# Tuning a minibinder against a DapH/DapD/GlmU-related protein

The starting design was a helical minibinder of 93 residues that laid its third and fourth helices across the strands and loops of its target, a DapH/DapD/GlmU-related protein from Actinomycetes. The target sequence used may represent just one domain.

Target: MSVVCCLGGIRIGAGVMIGPKTNLVTSGHPVPPAERREYTDAAPIVLEENVWLGAAVTVLPGVTIGRNSVVGAGAVVTRDVGPNTLVTGPAADERRSWNA

Starting binder: HHLRSPRAMVAILADGSLDEAREVLEDMREMLEFVREHSDDPDLLAVMTTMFEHVQMYVEEGGVSERRRRSFRGNAPMQLEILAEVQELMRHH

Computed backbone of the complex, before any changes:
């Protein structure tokens, strides 16, 4: 997998397509400088190659979406998605899969 | 009216001209309208909407994005399956 873009906890593979108004949510609240502590960052959001995100999708921190998978418009992705999988709906339930 | 075959549509998105891609987009618009009006399958609607939007953006950008072409090529199995399913529904409506 080739990484095309890496932006502060987000890794985007080659051929990833992201619809309008989709939100890739990085880790938590801003930590004020006086309270900041060093600890292991949350795992990045990873969009593997050829992942398609529809419009108005929300991807939560630390989620990996496997290659060639499609996230239907409006879905909220809270857990990893395997490769070659369609997920839809508010809980991003797996709906279909196909051979690659 | 005769829709292009799913195989032809996918090939055009991967390697065709902008004019051909515009024609594919119009075929997909008709298919998406059918799904909206005649299908109770929200998953099919969601994926057709996503596919249509990405083709629409490709055409609006002038049909020159190599990133999008690579993606259309890489995700051909999904596209073929969905386009075939919708066209089969349309033939039996």
């Amino acid at each position: 997998m080739s990484v095309v873009c890496c932006l502060g906890g987000i890794r985007i593979g080659a051929g990833v397509m992201i619809g309008p108004k989709t939100n890739l949510v990085t880790s938590g609240h801003p930590v004020p400088p006086a309270e900041r502590r060093e600890y292991t960052d949350a795992a990045p959001i990873v969009l593997e190659e050829n992942v398609w995100l529809g419009a108005a999708v929300t991807v939560l921190p630390g989620v990996t979406i496997g290659r060639n998978s499609v996230v239907g418009a409006g879905a909220v992705v809270t857990r990893d998605v395997g490769p070659n999988t369609l997920v839809t709906g508010p809980a991003a339930d797996e709906r279909r899969s196909w051979n690659a | 009216h005769h829709l292009r075959s799913p195989r032809a549509m996918v090939a055009i998105l991967a390697d065709g001209s902008l004019d051909e891609a515009r024609e594919v987009l119009e075929d997909m618009r008709e298919m998406l309208e059918f799904v909206r009006e005649h299908s109770d399958d929200p998953d099919l609607l969601a994926v057709m909407t996503t596919m249509f939007e990405h083709v629409q953006m490709y055409v609006e950008e002038g049909g020159v994005s190599e990133r999008r072409r690579r993606s259309f090529r890489g995700n051909a199995p999904m596209q073929l399956e969905i386009l075939a399913e919708v066209q089969e529904l349309m033939r039996h409506h």

Nothing was measured in a laboratory: all structures were computed, and each effect was judged from those predictions.

The binder's M51, H54, S71, F72, N75, M78 and Q79 gathered around the target's W52, and several also touched the target's M17. At one end of the interface, the binder's R67 and S71 hydrogen-bonded to the backbone of a target loop at V16 and G15. At the other, the binder's D41, D43 and E85 formed salt bridges with the target's R95 or R96.

Each design below carried one or two binder mutations and was compared with the template, meaning the best design up to that point.

## The rim of the interface

The first design, R70S, replaced a helix 4 arginine that only grazed the target's A14 and N50. In a word, the prediction was better, and this design became the template. The serine kept just a faint contact with the target's N50, so no new interaction explained the gain. Possibly a long, flexible, charged side chain was a burden where it had no firm partner.

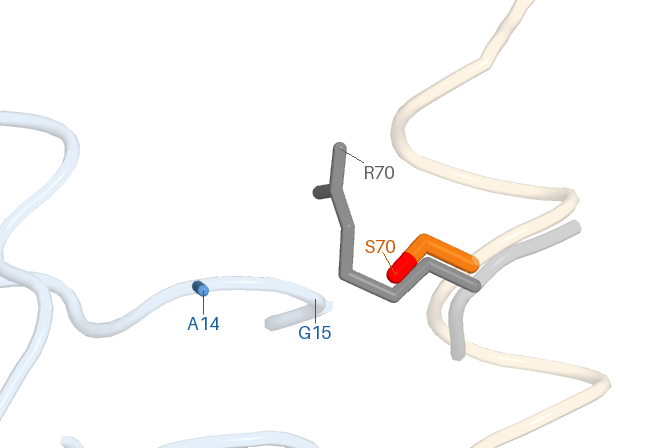
R70S beside the target's A14 and G15, with the old side chain in gray, the new one in orange and target residues in blue. In every panel, a dashed line is a polar contact in that particular model; the description keeps to bonds found in a majority of the models.

A46K put lysine in place of a helix 3 alanine that lightly brushed the target's G72 and T88. The predicted result was a setback. The lysine lay against the target's T88, but it also brought positive charge toward the arginine-bearing end of the site, which may have outweighed the added contact.

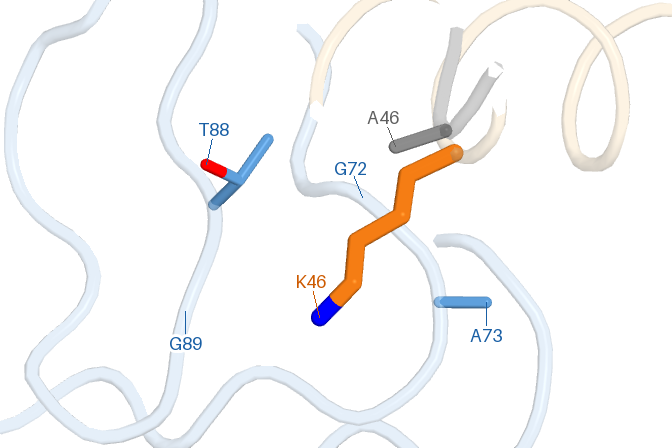
A46K with the target's G72, A73, T88 and G89.

R67Y exchanged the helix 4 arginine that hydrogen-bonded to the backbone of the target's V16. For predicted binding it was probably a wash, and the template kept its arginine. The tyrosine preserved the bond and rested against the target's G15 and V16. Either side chain could apparently serve as the loop's hydrogen-bond partner.

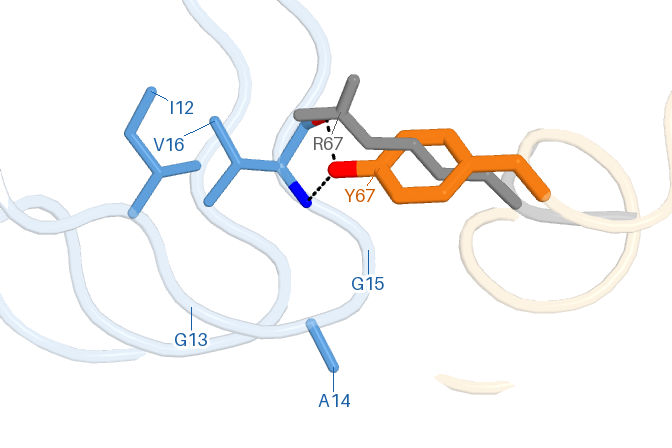
R67Y alongside the target's I12 to V16.

E85V removed the helix 4 glutamate that formed a salt bridge with the target's R96. If it were adopted, the target was expected to be held more weakly. The valine made no lasting contact, and the binder's R67 also lost its bond to the target's V16. The simplest inference was that the charge pair mattered, since valine could neither reach nor neutralize the arginine.

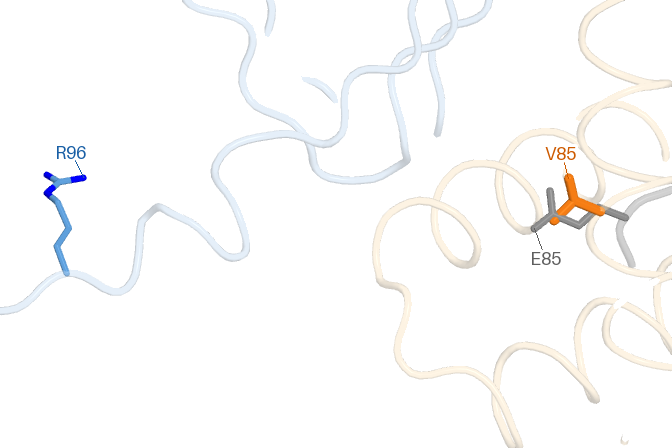
E85V and the target's R96.

## The central patch and the binder's outer helix

The next design combined T50V with R67Y. In the template, the binder's T50 in helix 3 lay against the target's G54, while R67 bonded to the backbone of the target's V16. Put in a word, the pair was predicted to be better, and both mutations entered the template.

V50 touched the target's W52 and V70 as well as G54. Y67 hydrogen-bonded to the backbone of the target's G15 and V16, although the binder's D43 lost its bond to the target's T88. Valine resembles threonine in shape but has a methyl in place of the hydroxyl, which plausibly suited these nonpolar neighbors. Because R67Y alone had been neutral, T50V was the likelier contributor, but it was never tested separately and the two may have cooperated.

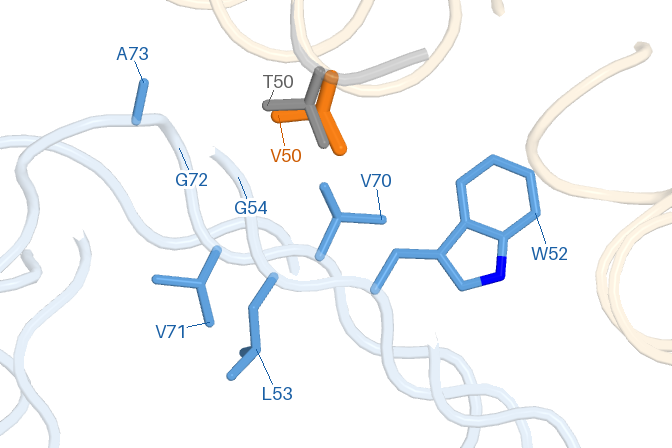
T50V among the target's W52, G54 and V70.

V50I and Q79R were then made together, altering the valine beside the target's W52, G54 and V70 and a helix 4 glutamine that leaned on W52. The predictions showed a large setback. Both new residues kept their predecessors' partners, but the binder's N75 lost the target's N68, and its M78 lost the target's V70. Extra bulk at position 50 or charge at 79 might have unsettled helix 4; the design could not distinguish them.

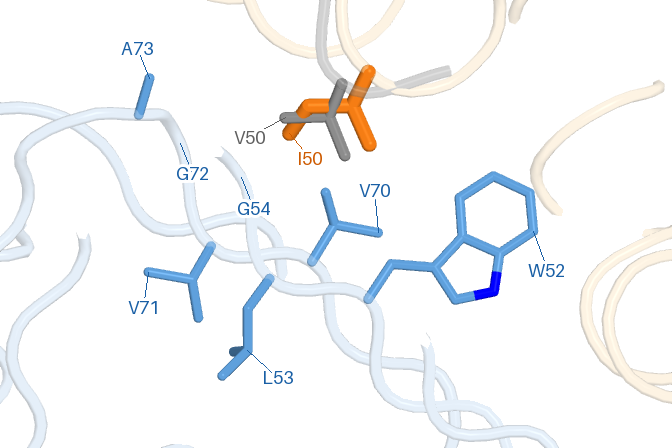
V50I among the target's W52, G54 and V70.

A11E changed an alanine in helix 1 that had no regular contact with the target. Its modelled effect on binding was most likely nil, and it was not carried forward. The glutamate made no contact either, presumably lying too far away for its charge to matter.

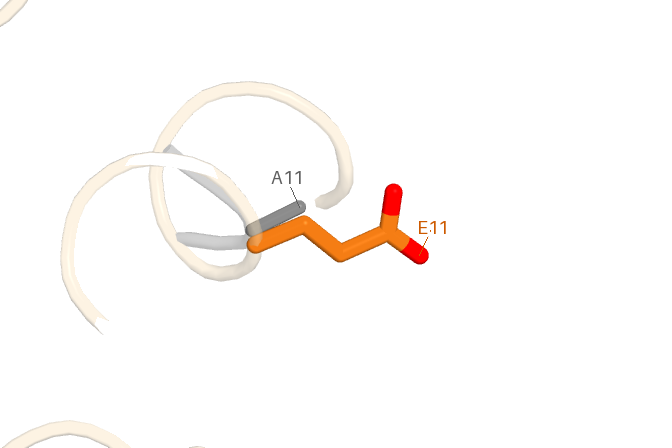
A11E, with no target residue near enough to be drawn.

## Around the target's W52 and the neighboring loops

N75T replaced a helix 4 asparagine that hydrogen-bonded to the backbone of the target's N50 and touched its W52 and N68. With this mutation, a weaker hold on the target was predicted. Threonine added contact with the target's V70 but lost the hydrogen bond, probably because it was too short.

Elsewhere, the binder's D43 and A46 gained contacts with the target's T88 and G72, respectively. The binder's D41 lost its salt bridge, however, and its V50 and M51 came away from the target's V70 and W52.

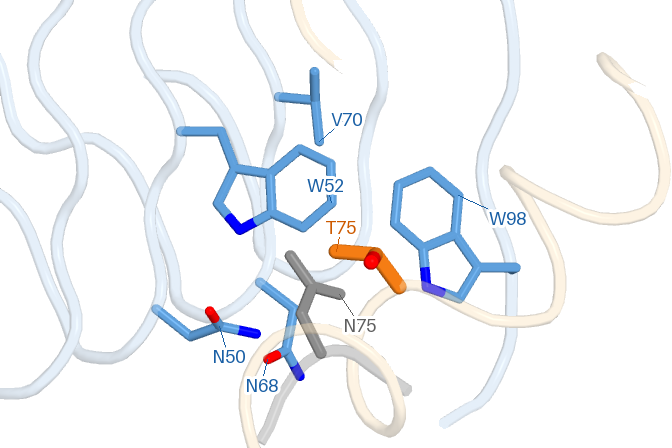
N75T with the target's N50, W52, N68 and V70.

M78L altered a helix 4 methionine that spanned the target's W52, V70 and W98. The one-word forecast was worse. Leucine retained the target's V70 and W98 but missed W52, and the binder's N75 slipped off the target's N68. Both side chains are hydrophobic, so methionine's advantage probably lay in its longer, unbranched reach.

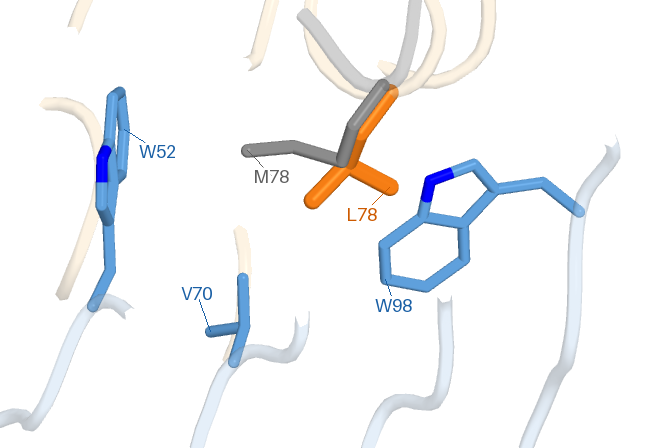
M78L with the target's W52, V70 and W98.

Y67F removed only the hydroxyl from the tyrosine that lay against the target's G15 and V16 and bonded to their backbone. In summary, it was a predicted setback. The ring stayed in contact with both residues, but the hydrogen bonds were gone. Together with the near equivalence of arginine and tyrosine, this suggested that the position needed a hydrogen-bonding group.

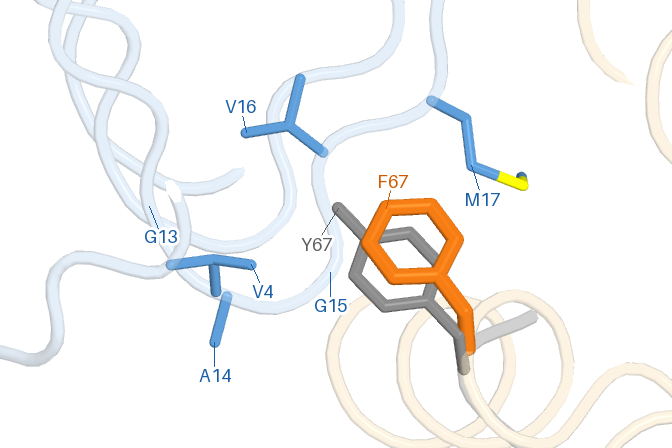
Y67F beside the target's G15, V16 and M17.

V47Y enlarged a helix 3 valine that sat against the target's L86. It emerged as a probable impairment of modelled binding. The tyrosine left L86 for the target's V70 and W98, while the binder's D43 picked up L86 and a salt bridge to the target's R96. The binder's M78 and N75 lost the target's W52 and N68, respectively, suggesting that the ring had intruded on space used by helix 4.

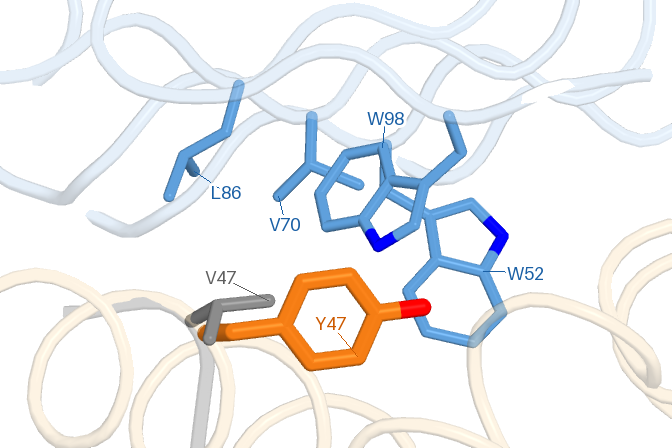
V47Y among the target's W52, V70, L86 and W98.

G74K added a side chain to a helix 4 glycine that just skimmed the target's N50 and N68. Were it adopted, the predicted grip would loosen. Lysine pressed against the target's N50, and the binder's D43 gained the target's L86. However, the binder's D41, N75 and M78 lost the target's R96, N68 and V70, respectively. The helix may have approached too closely here to accommodate a long side chain.

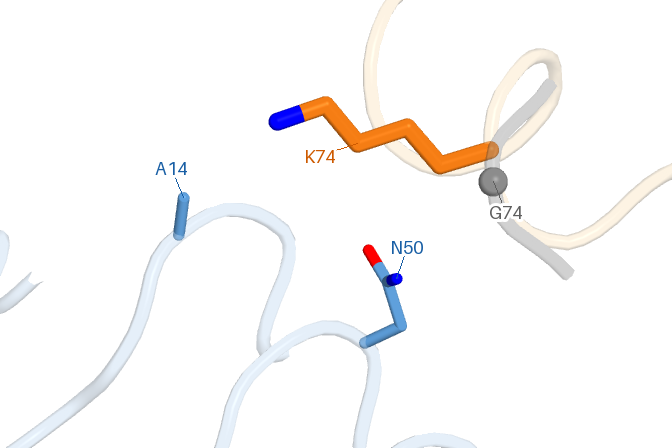
G74K near the target's A14 and N50.

F72L shortened the helix 4 phenylalanine that touched both M17 and W52 of the target. The prediction was, in brief, far worse. Leucine kept only W52, while the binder's H54 lost the target's I18 and its M78 lost the target's V70. The broad aromatic ring probably both bridged the central patch and braced its neighbors.

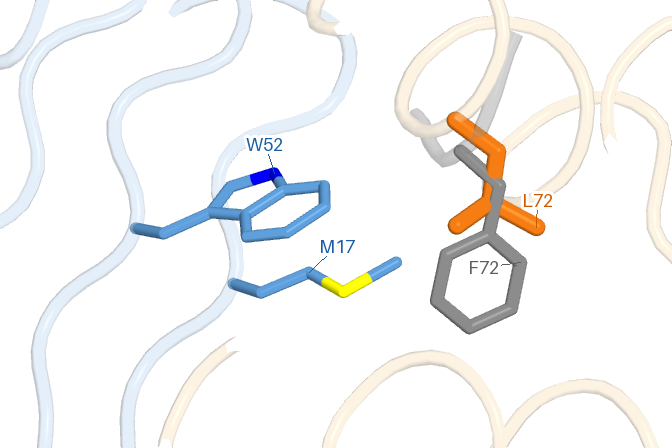
F72L with the target's M17 and W52.

Q79M replaced the glutamine that leaned on the target's W52. The computed outcome was an improvement, and this design became the template. Methionine touched the same tryptophan, and a nonpolar chain of similar length likely suited the ring better than an amide. Farther away, the binder's D43 and M57 made contact with the target's L86 and P20, while its M78 released the target's V70.

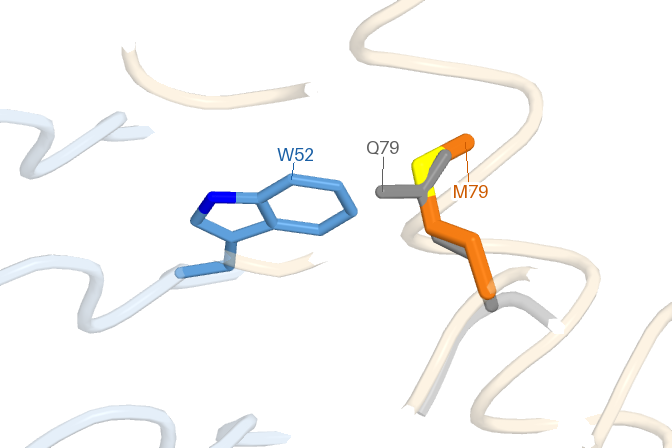
Q79M against the target's W52.

## Backbone contacts and the interface margins

Y67S trimmed the tyrosine that covered and hydrogen-bonded to the target's G15 and V16. Against this target, the models indicated a probable impairment. Serine scarcely reached G15, and the binder's D43 and M57 lost the target's L86 and P20. A hydroxyl apparently helped only on a side chain long enough to deliver it to the loop.

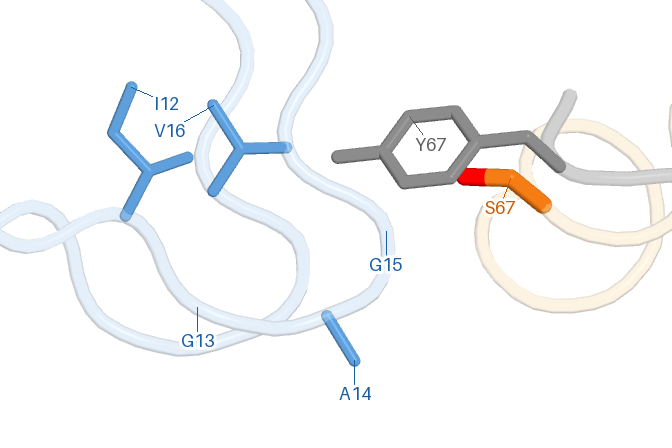
Y67S alongside the target's I12 to V16.

G74H returned to the glycine that skimmed the target's N50 and N68. Adopting it was expected to weaken the hold on the target. Histidine settled against N50, but the binder's V47 and M57 lost the target's L86 and P20. Since two chemically different side chains had both fared poorly here, lack of room was a reasonable explanation.

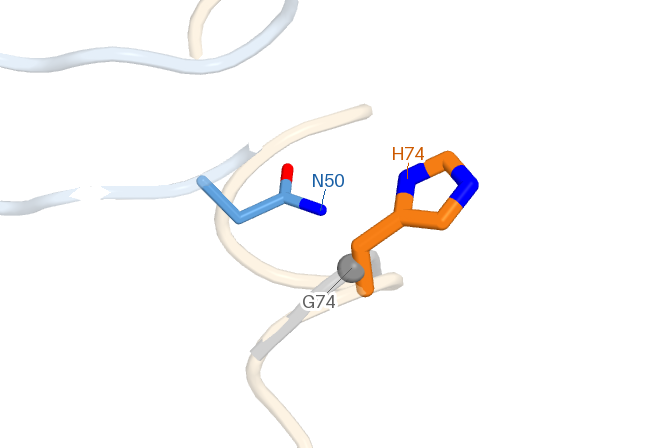
G74H next to the target's N50.

Another design paired Y67S with M79Q, changing the tyrosine bonded to the target's G15 and V16 and the methionine on its W52. In a word, the modelled result was worse. S67 hardly touched G15, while Q79 still met W52. The binder's N75 gained a bond to the backbone of the target's N68, and its M78 regained the target's V70, but its D43 and M57 lost contacts. The result agreed with the earlier single comparisons, which favored tyrosine over serine and methionine over glutamine.

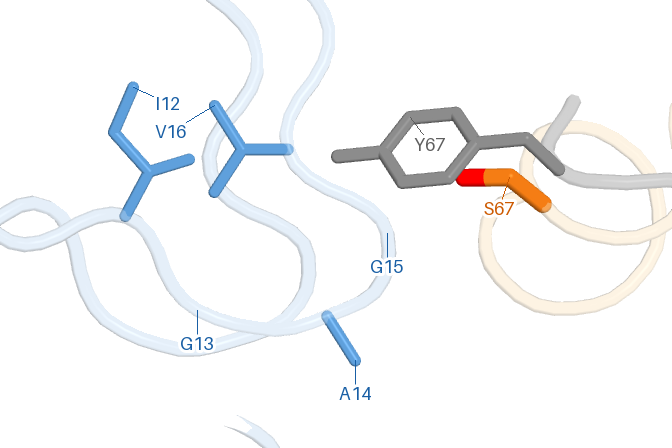
Y67S, from the double mutant, alongside the target's I12 to V16.

H54I replaced a helix 3 histidine that touched the target's M17, I18 and W52 and hydrogen-bonded to the backbone of its L53. The prediction amounted to a setback. Isoleucine kept M17 and W52 but lost I18 and the bond, and the binder's D43, M51 and M57 also lost contacts. Even among hydrophobic neighbors, the target's backbone apparently needed a polar partner.

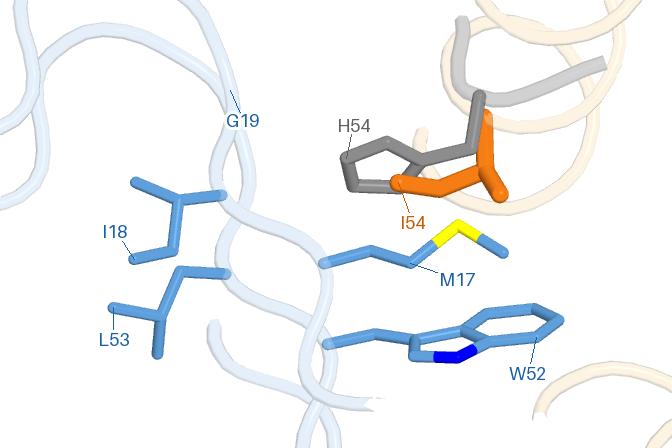
H54I with the target's M17, I18, W52 and L53.

G63E and L83F together changed a loop glycine and a helix 4 leucine, neither in sustained contact with the target. For computed binding, the pair was a probable wash and was not retained. Neither new residue engaged the target. The binder's M57 lost the target's P20, which suggested that this contact was dispensable.

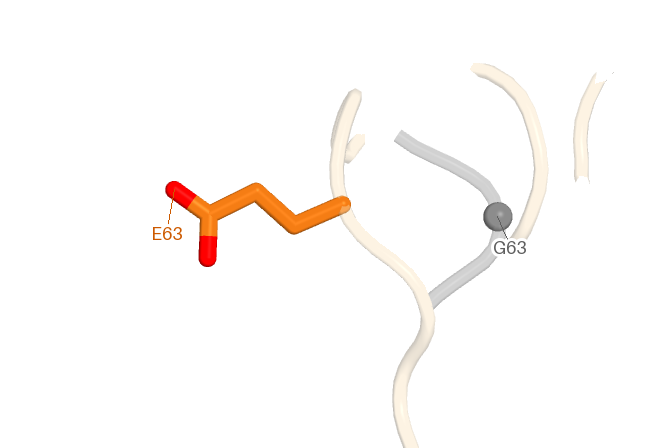
G63E, shown with the old binder laid onto the new pose and no target residue close enough to be drawn.

## What the target wants from a binder

The best design overall carried T50V, R67Y, R70S and Q79M. It was predicted to be far better than the starting design, and its interface was modelled with confidence.

Final binder: HHLRSPRAMVAILADGSLDEAREVLEDMREMLEFVREHSDDPDLLAVMTVMFEHVQMYVEEGGVSEYRRSSFRGNAPMMLEILAEVQELMRHH

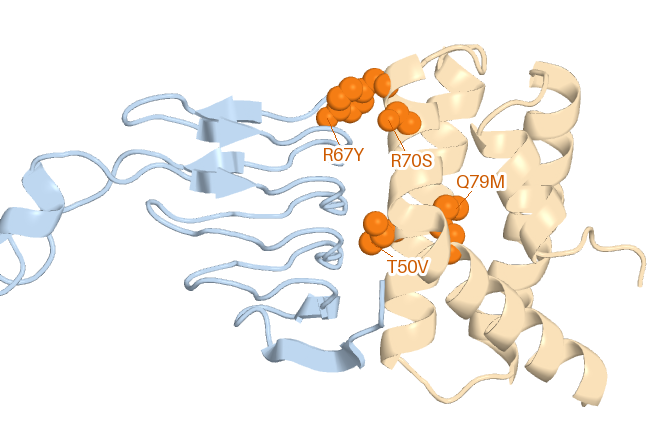
The final complex, with the target in pale blue, the binder in pale orange and the side chains that differ from the start as orange spheres.

The predictions favored a closely fitted hydrophobic cover over the target's W52, M17 and W98. On the binder, this meant an aromatic ring at 72, methionines at 78 and 79, and valine at 47. Valine at 50 also appeared suitable, though it was tested only alongside another mutation.

Around that cover, the predictions favored polar side chains able to reach the target's backbone: the binder's H54 to L53, N75 to N50, and Y67 to G15 and V16. They also favored an acid at binder position 85, opposite the target's R96, and serine over arginine at 70. The binder's S71 and D43 supplied further polar contacts but were never varied.

The changes to avoid, according to the predictions, were bulk at binder positions 47 and 74, lysine at 46, the pairing of V50I with Q79R, and any loss of reach or hydrogen bonding at the positions above. Above all, they disfavored giving up the ring at 72 for leucine.